User: The target is CMP-N,N'-diacetyllegionaminic acid synthase, with this sequence: MTTICTICARGGSKGVPRKNVRMLWGKPLIAHTIEQAQACNLIDAIYVSTDDEEIAAIAREYGAIVPFLRPAELATSEAGKLPVIIHLVEHVETLGVDVTRVVDLDPTSPLRDVADITAAVALLDTDTDTVITAYPADKNPYFNMVEAKEDGNIRLVKPSSDGVASRQAAPDVYAMNASIYVWHRDTLAKGLWAGRTRLHEMPHERSVDIDSEIDFKLVELLMGETRKKESENV

The starting design is a 71-residue minibinder: DQDAEVNRHMGLMLAQNGRFNPEKFDTPQKRALLERAEKWLPHMQAGNGLPATIADVERVRDRLREAIARQ

Backbone model:
Amino acid sequence: MTTICTICARGGSKGVPRKNVRMLWGKPLIAHTIEQAQACNLIDAIYVSTDDEEIAAIAREYGAIVPFLRPAELATSEAGKLPVIIHLVEHVETLGVDVTRVVDLDPTSPLRDVADITAAVALLDTDTDTVITAYPADKNPYFNMVEAKEDGNIRLVKPSSDGVASRQAAPDVYAMNASIYVWHRDTLAKGLWAGRTRLHEMPHERSVDIDSEIDFKLVELLMGETRKKESENV
Amino acid sequence: DQDAEVNRHMGLMLAQNGRFNPEKFDTPQKRALLERAEKWLPHMQAGNGLPATIADVERVRDRLREAIARQ
């Protein structure tokens, strides 16, 4: 049984220029994710897919394998993440690696713990096709998430047929944090929703995904608080 | 699982840019790792593999070949 970790990082970014190589507490952003994967005993090898030579060099420096540079058609802002993961896994298999399980870690969600990776992998049993991570949502489509309709009117995303739904009657709602995805090799092509999906719940403070300068500052603050607590316990 | 162990050791050796102490491995381990490196290289060379990674794998291959030959 070979479990590989995939880390997909392109050089282009809209909200934070060069975010995957931007320094965060003395290391490039992507390096935090590579080190978490290395610390996970369930991960046998770490592969990075990137179109960017600087990202590739950093990934190699921190112990990930970069077998190629990602083709340009898979490096656009419109490219789906799943085709990128599948492309990387298929290449790894051409090298003779018998991949049985895939753990994808998003480098822009650096606040996960190694225990989150282990817990997500443990949820992937024979009856499960995909594991995702998420945190309990502050906004709820049944009460306080709204959308603009084509006529310009504003309505609840999930209006109740019975009128105002009670909070107690609403389903549990989670916000995906884009942190950890786990598949069996033979369920990878199902993506997130075509099979049976389970959830590893993470707290909000480990769920920040970096899309803007504000997110980067929040991650920097939260990581600093964790480092402070560790130093106080020495 | 022996295949998982080979993959972990390949990762660790490549994390050191193909620099490692081959005498940490017994002869069956050296041969398994060498076989993996020799399988990778033709695919990477033909498939436009990253030159820096190819060089690291070549270093692994060469160091394992040398260590096996000295036995």
């Amino acid at each position: 049984m070979t479990t590989i970790c995939t880390i997909c990082a392109r050089g282009g970014s809209k909200g934070v220029p060069r975010k995957n190589v931007r320094m965060l507490w003395g290391k490039p952003l992507i390096a935090h994710t590579i080190e978490q994967a290395q610390a996970c005993n369930l991960i046998d090898a770490i592969y990075v897919s990137t179109d960017d030579e600087e990202i590739a060099a950093i990934a190699r420096e921190y112990g990930a394998i970069v077998p190629f540079l990602r083709p340009a058609e898979l490096a656009t802002s419109e490219a789906g993440k799943l085709p990128v993961i599948i492309h990387l896994v298929e290449h790894v298999e051409t090298l003779g690696v018998d991949v049985t399980r895939v753990v994808d870690l998003d480098p822009t969600s650096p606040l996960r713990d190694v225990a989150d990776i282990t817990a997500a992998v443990a949820l992937l049993d024979t009856d499960t096709d995909t594991v995702i991570t998420a945190y309990p949502a502050d906004k709820n489509p049944y009460f306080n998430m709204v959308e603009a309709k084509e006529d310009g009117n504003i309505r609840l995303v999930k209006p109740s047929s019975d009128g105002v739904a009670s909070r107690q009657a609403a389903p549990d709602v989670y916000a995906m944090n884009a942190s950890i995805y786990v598949w069996h090799r033979d369920t990878l092509a199902k993506g997130l929703w075509a099979g049976r999906t389970r959830l590893h719940e993470m707290p909000h403070e480990r769920s920040v995904d970096i899309d803007s300068e504000i997110d980067f500052k929040l991650v920097e603050l939260l990581m600093g608080e964790t480092r402070k607590k560790e130093s106080e316990n020495v | 699982d022996q295949d998982a162990e080979v993959n972990r050791h390949m990762g660790l050796m490549l994390a050191q840019n193909g620099r490692f102490n081959p005498e940490k491995f017994d002869t069956p381990q050296k041969r398994a790792l060498l076989e993996r490196a020799e399988k990778w290289l033709p695919h990477m060379q033909a498939g436009n593999g990253l030159p820096a990674t190819i060089a690291d794998v070549e270093r692994v291959r060469d160091r394992l070949r040398e260590a096996i030959a000295r036995q």

Where does it sit?

Reply: It covers the target's loop from G63 to L69, the nearby R60, the stretch from T94 to V97, and an edge around M1, T2 and D44. All structures and outcomes here come from computational prediction, not measurement.

User: Take the binder's W to L at position 40, with G to S at position 49. What happens?

Reply: Computed binding drops sharply. In the start, our reference, W40 lies against the target's I65 and L95 and hydrogen-bonds to the L95 backbone, while G49 grazes P67 and F68. Leucine cannot make that bond, but the mutant has no reliable pose, and either mutation could be responsible.

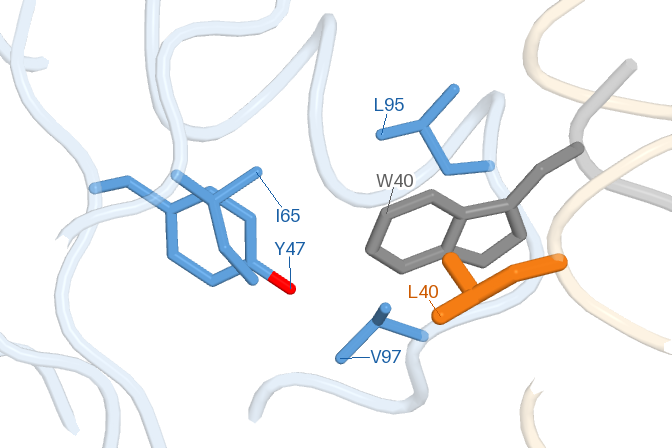
W to L at position 40 near the target's Y47, I65, L95 and V97, with the old side chain gray, the new one orange and target residues blue. Only one of the repeated predictions is pictured each time, with dashes for its possible hydrogen bonds; a bond that most other predictions lack is treated as absent in the text.

User: What about M to L at position 44?

Reply: That is predicted to be helpful, and it becomes the reference. In the binder's second helix, M44 rests on the target's P67, whereas L44 reaches L95 as well. Branched leucine probably fills this nonpolar patch better.

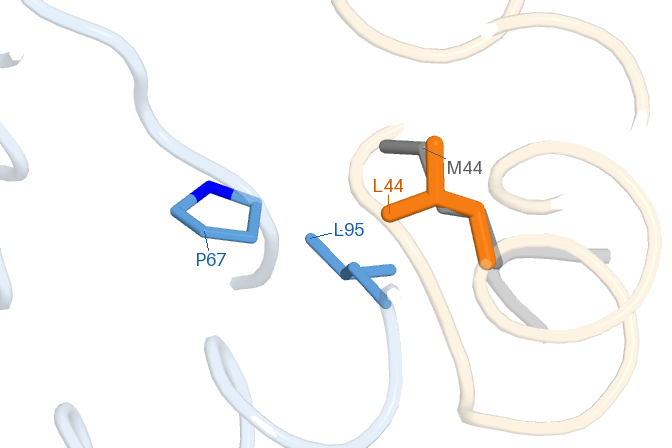
M to L at position 44, beside the target's P67 and L95.

User: And N to S at position 17, with L to I at position 44?

Reply: Computed binding goes down. The shorter S17 loses the hydrogen bond from N17 to the target's R60, and I44, branching closer to the backbone, only brushes P67 and L95. Both losses may matter.

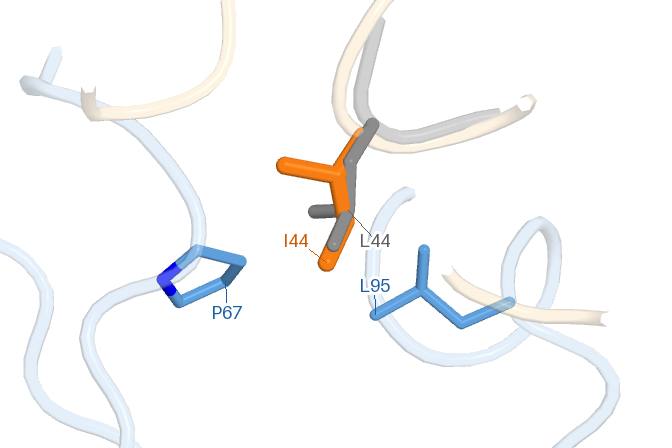
L to I at position 44, with the target's P67 and L95.

User: How does G to S at position 49 do with L to T at position 50?

Reply: The pair is predicted to be very harmful, leaving no dependable pose. In the reference, loop residue L50 nestles against the target's V66, F68 and L69 and forms a backbone hydrogen bond with P67. Threonine offers less nonpolar surface, and serine may restrict the loop.

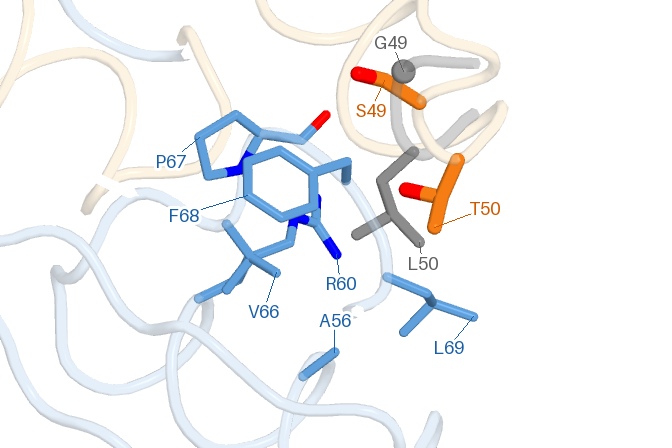
L to T at position 50 and G to S at position 49, overlaid on the earlier pose near the target's V66 to L69.

User: What does L to Y at position 44 do?

Reply: It sends computed binding far down. Y44 still meets the target's P67 and L95, but the binder's W40 loses I65 and its K39 loses G96. The larger ring may disturb how the helix sits.

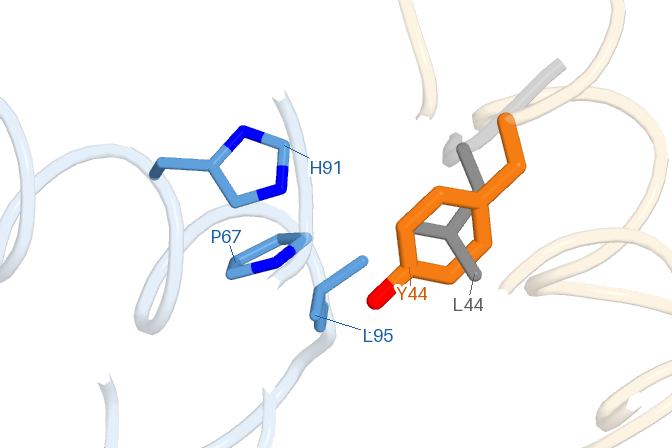
L to Y at position 44, near the target's P67, H91 and L95.

User: Suppose we pair D to S at position 1 with A to S at position 52?

Reply: The prediction is a large fall in binding. S1 loses the hydrogen bond from D1 to the target's M1 backbone and hardly reaches M1. In the third helix, S52 hydrogen-bonds to the target's R60, where A52 simply rests against it. These contacts do not readily explain so large a drop.

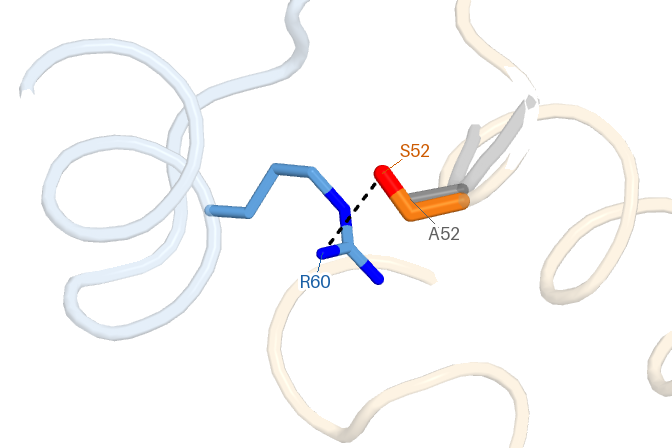
A to S at position 52, beside the target's R60.

User: And K to E at position 39, with L to I at position 44?

Reply: Together they are predicted to be harmful. K39 lies against the target's G96, while E39 only skims L95. I44 keeps L95 but loses P67. Reduced packing is a plausible cause, though the charge reversal could contribute.

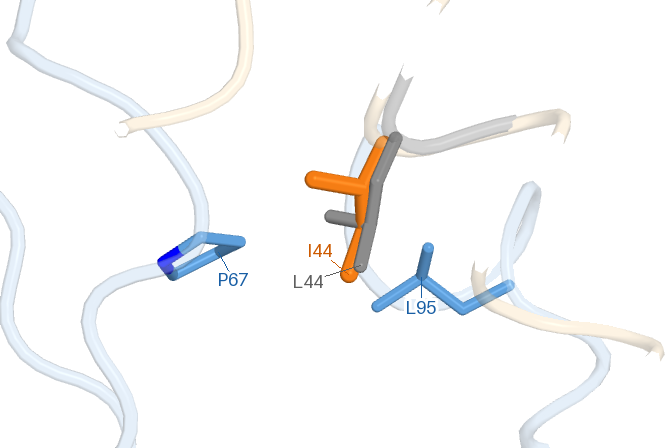
L to I at position 44, next to the target's P67 and L95.

User: What comes of D to F at position 56?

Reply: Computed binding plunges, and no trustworthy pose remains. The binder's D56 forms a salt bridge with the target's R60. A bulky, uncharged ring cannot replace that pairing, which suggests it is an anchor.

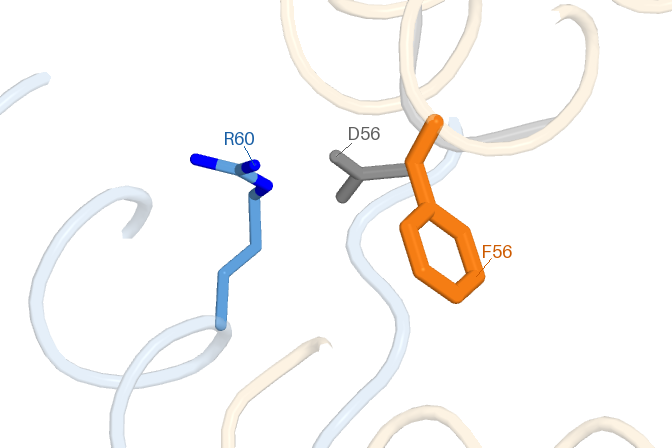
D to F at position 56, overlaid on the earlier pose by the target's R60.

User: How about K to D at position 39, with A to V at position 52?

Reply: They are predicted to be strongly harmful, with no settled pose. Aspartate may miss the target's G96, which K39 reaches, and valine may crowd R60, where A52 fits. The two effects cannot be separated.

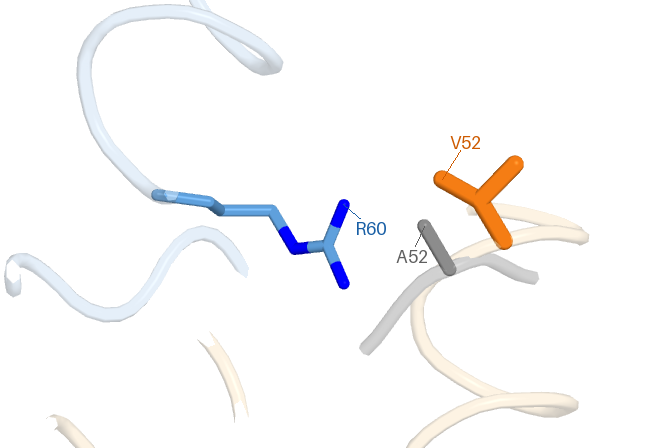
A to V at position 52, near the target's R60.

User: What of D to A at position 3, with N to D at position 7?

Reply: Computed binding goes up, making this the reference. In the first helix, D3 hydrogen-bonds to the target's M1 backbone but sits near the like-charged D98. A3 gives up both interactions, just grazing M1 and T2. D7 retains N7's hydrogen bond to T2 and its packing on T2 and V97. Relieved repulsion may explain the gain, though neither mutation is tested alone.

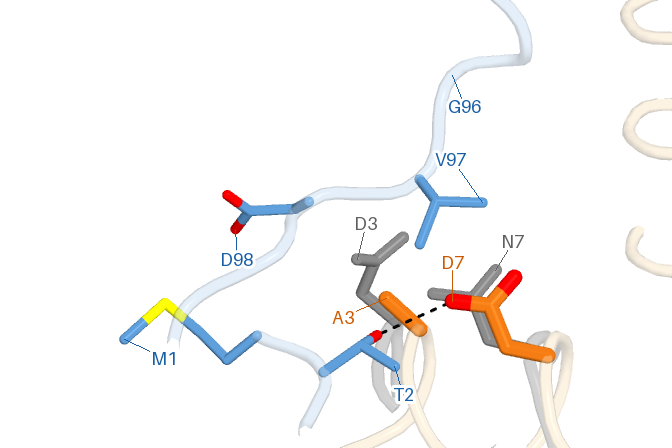
D to A at position 3 and N to D at position 7, near the target's M1, T2, V97 and D98.

User: And D to N at position 1, with H to I at position 43?

Reply: This mutant is predicted to bind better and takes over as the reference. N1 stays against the target's M1 without D1's hydrogen bond. I43 gives up H43's bond to the T94 backbone but contacts both T94 and L95, and the binder's N17 hydrogen-bonds to R60 again. Wider nonpolar contact may help, although the credit cannot be assigned.

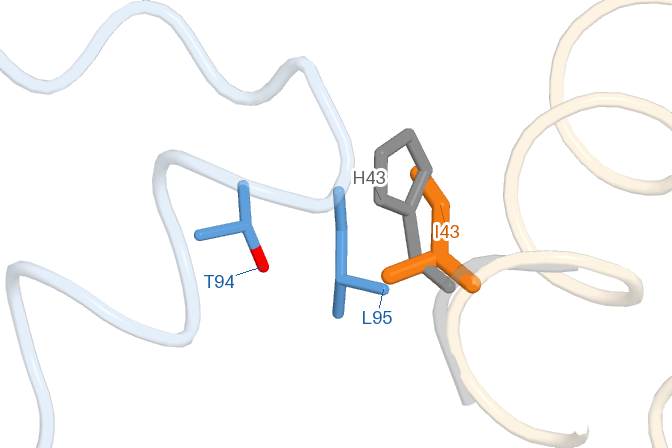
H to I at position 43, beside the target's T94 and L95.

User: What follows from A to D at position 15, with L to I at position 50?

Reply: Computed binding falls steeply, and the pose becomes uncertain. A15 sits against the target's G63, where a charged group may not fit. Isoleucine remains nonpolar but may not match L50's fit against V66 and L69.

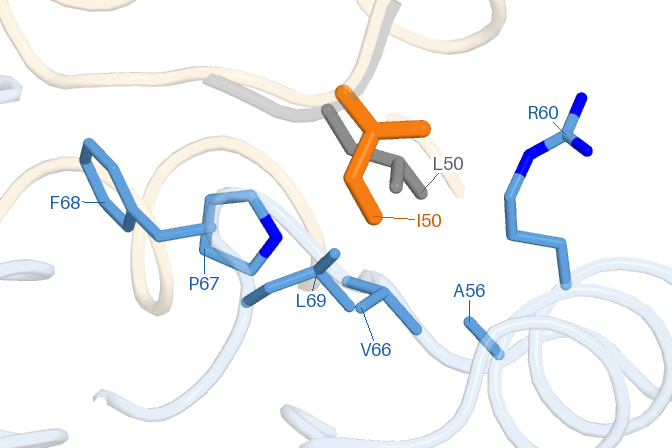
L to I at position 50, overlaid on the earlier pose along the target's V66 to L69.

User: How does W to L at position 40 fare with L to F at position 44?

Reply: The combination is predicted to be harmful. L40 keeps contact with the target's L95 but loses I65 and the hydrogen bond. F44 holds P67 and L95 but loses F68, which L44 reaches in the reference. The binder also shifts, with its D7 leaving T2 and V97 for the target's Y47 and I65.

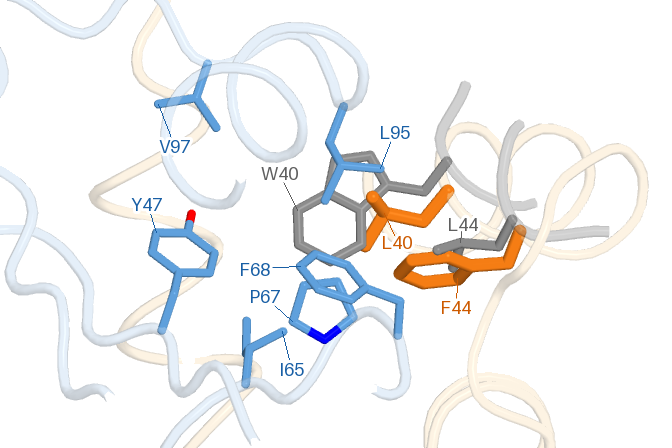
W to L at position 40 and L to F at position 44, among the target's I65, P67, F68 and L95.

User: And A to P at position 15, with G to A at position 49?

Reply: Computed binding goes down a long way, without a credible pose. Proline may distort the helix that holds A15 against the target's G63. G49 hardly contacts the target, so any cost there may lie in the loop's shape.

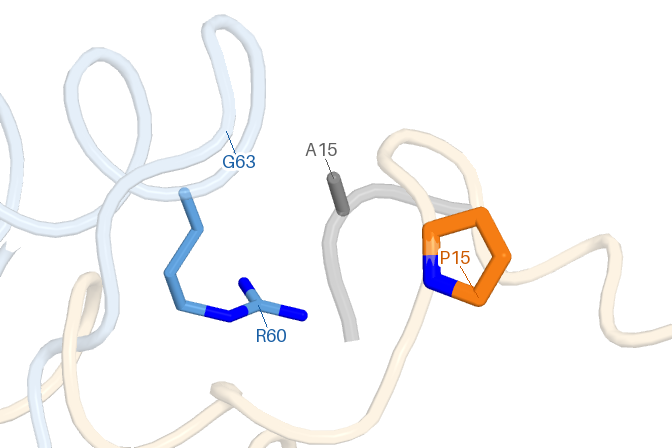
A to P at position 15, overlaid on the earlier pose near the target's R60 and G63.

User: What about T to I at position 53?

Reply: It is predicted to be severely harmful, and no convincing pose emerges. T53 touches the target's V66 and hydrogen-bonds to its backbone. Isoleucine is larger and lacks the hydroxyl, so it probably leaves that backbone group without a partner.

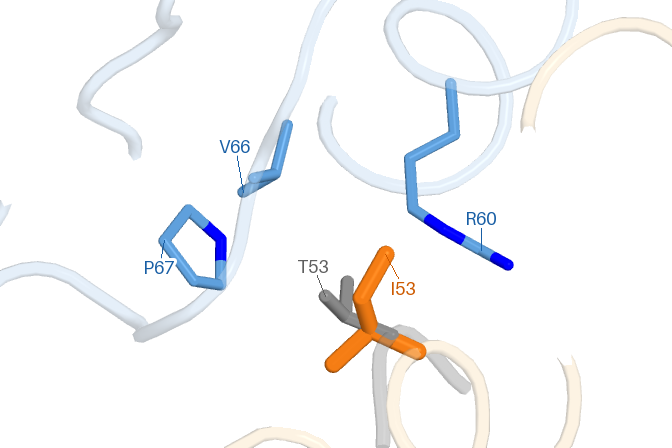
T to I at position 53, near the target's R60, V66 and P67.

User: Which design comes out best?

Reply: The one carrying N1, A3, D7, I43 and L44, with computed binding far above the start and a confidently predicted interface: NQAAEVDRHMGLMLAQNGRFNPEKFDTPQKRALLERAEKWLPILQAGNGLPATIADVERVRDRLREAIARQ

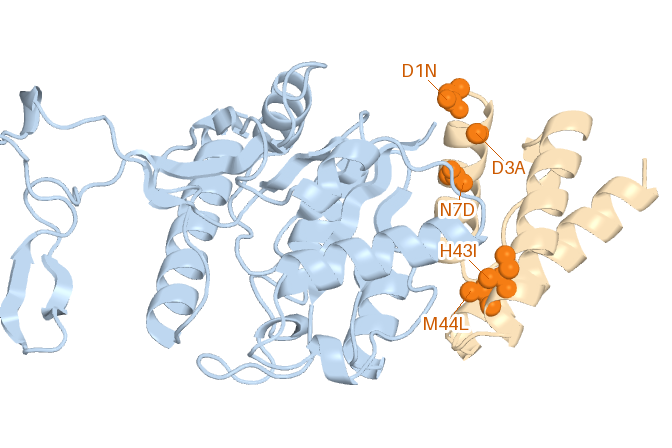
The final complex, with the target pale blue, the binder pale orange and side chains that differ from the start as orange spheres.

User: So what does this target want from a binder?

Reply: The predictions favor leucine at binder position 44, against the target's P67, F68 and L95, an acidic D56 facing R60, and T53's hydroxyl at the V66 backbone. Single mutations support these choices.

Paired mutations suggest, less firmly, keeping W40, I43 and L50 for nonpolar packing, small A15 and A52, and G49 in the loop. They also favor K39 by the target's G96, N17 toward R60, a hydrogen-bonding partner for T2 at position 7, and uncharged residues at positions 1 and 3. The predictions argue against aromatic rings at 44 or 56, losing the hydroxyl at 53 and, tentatively, an acidic residue at 39.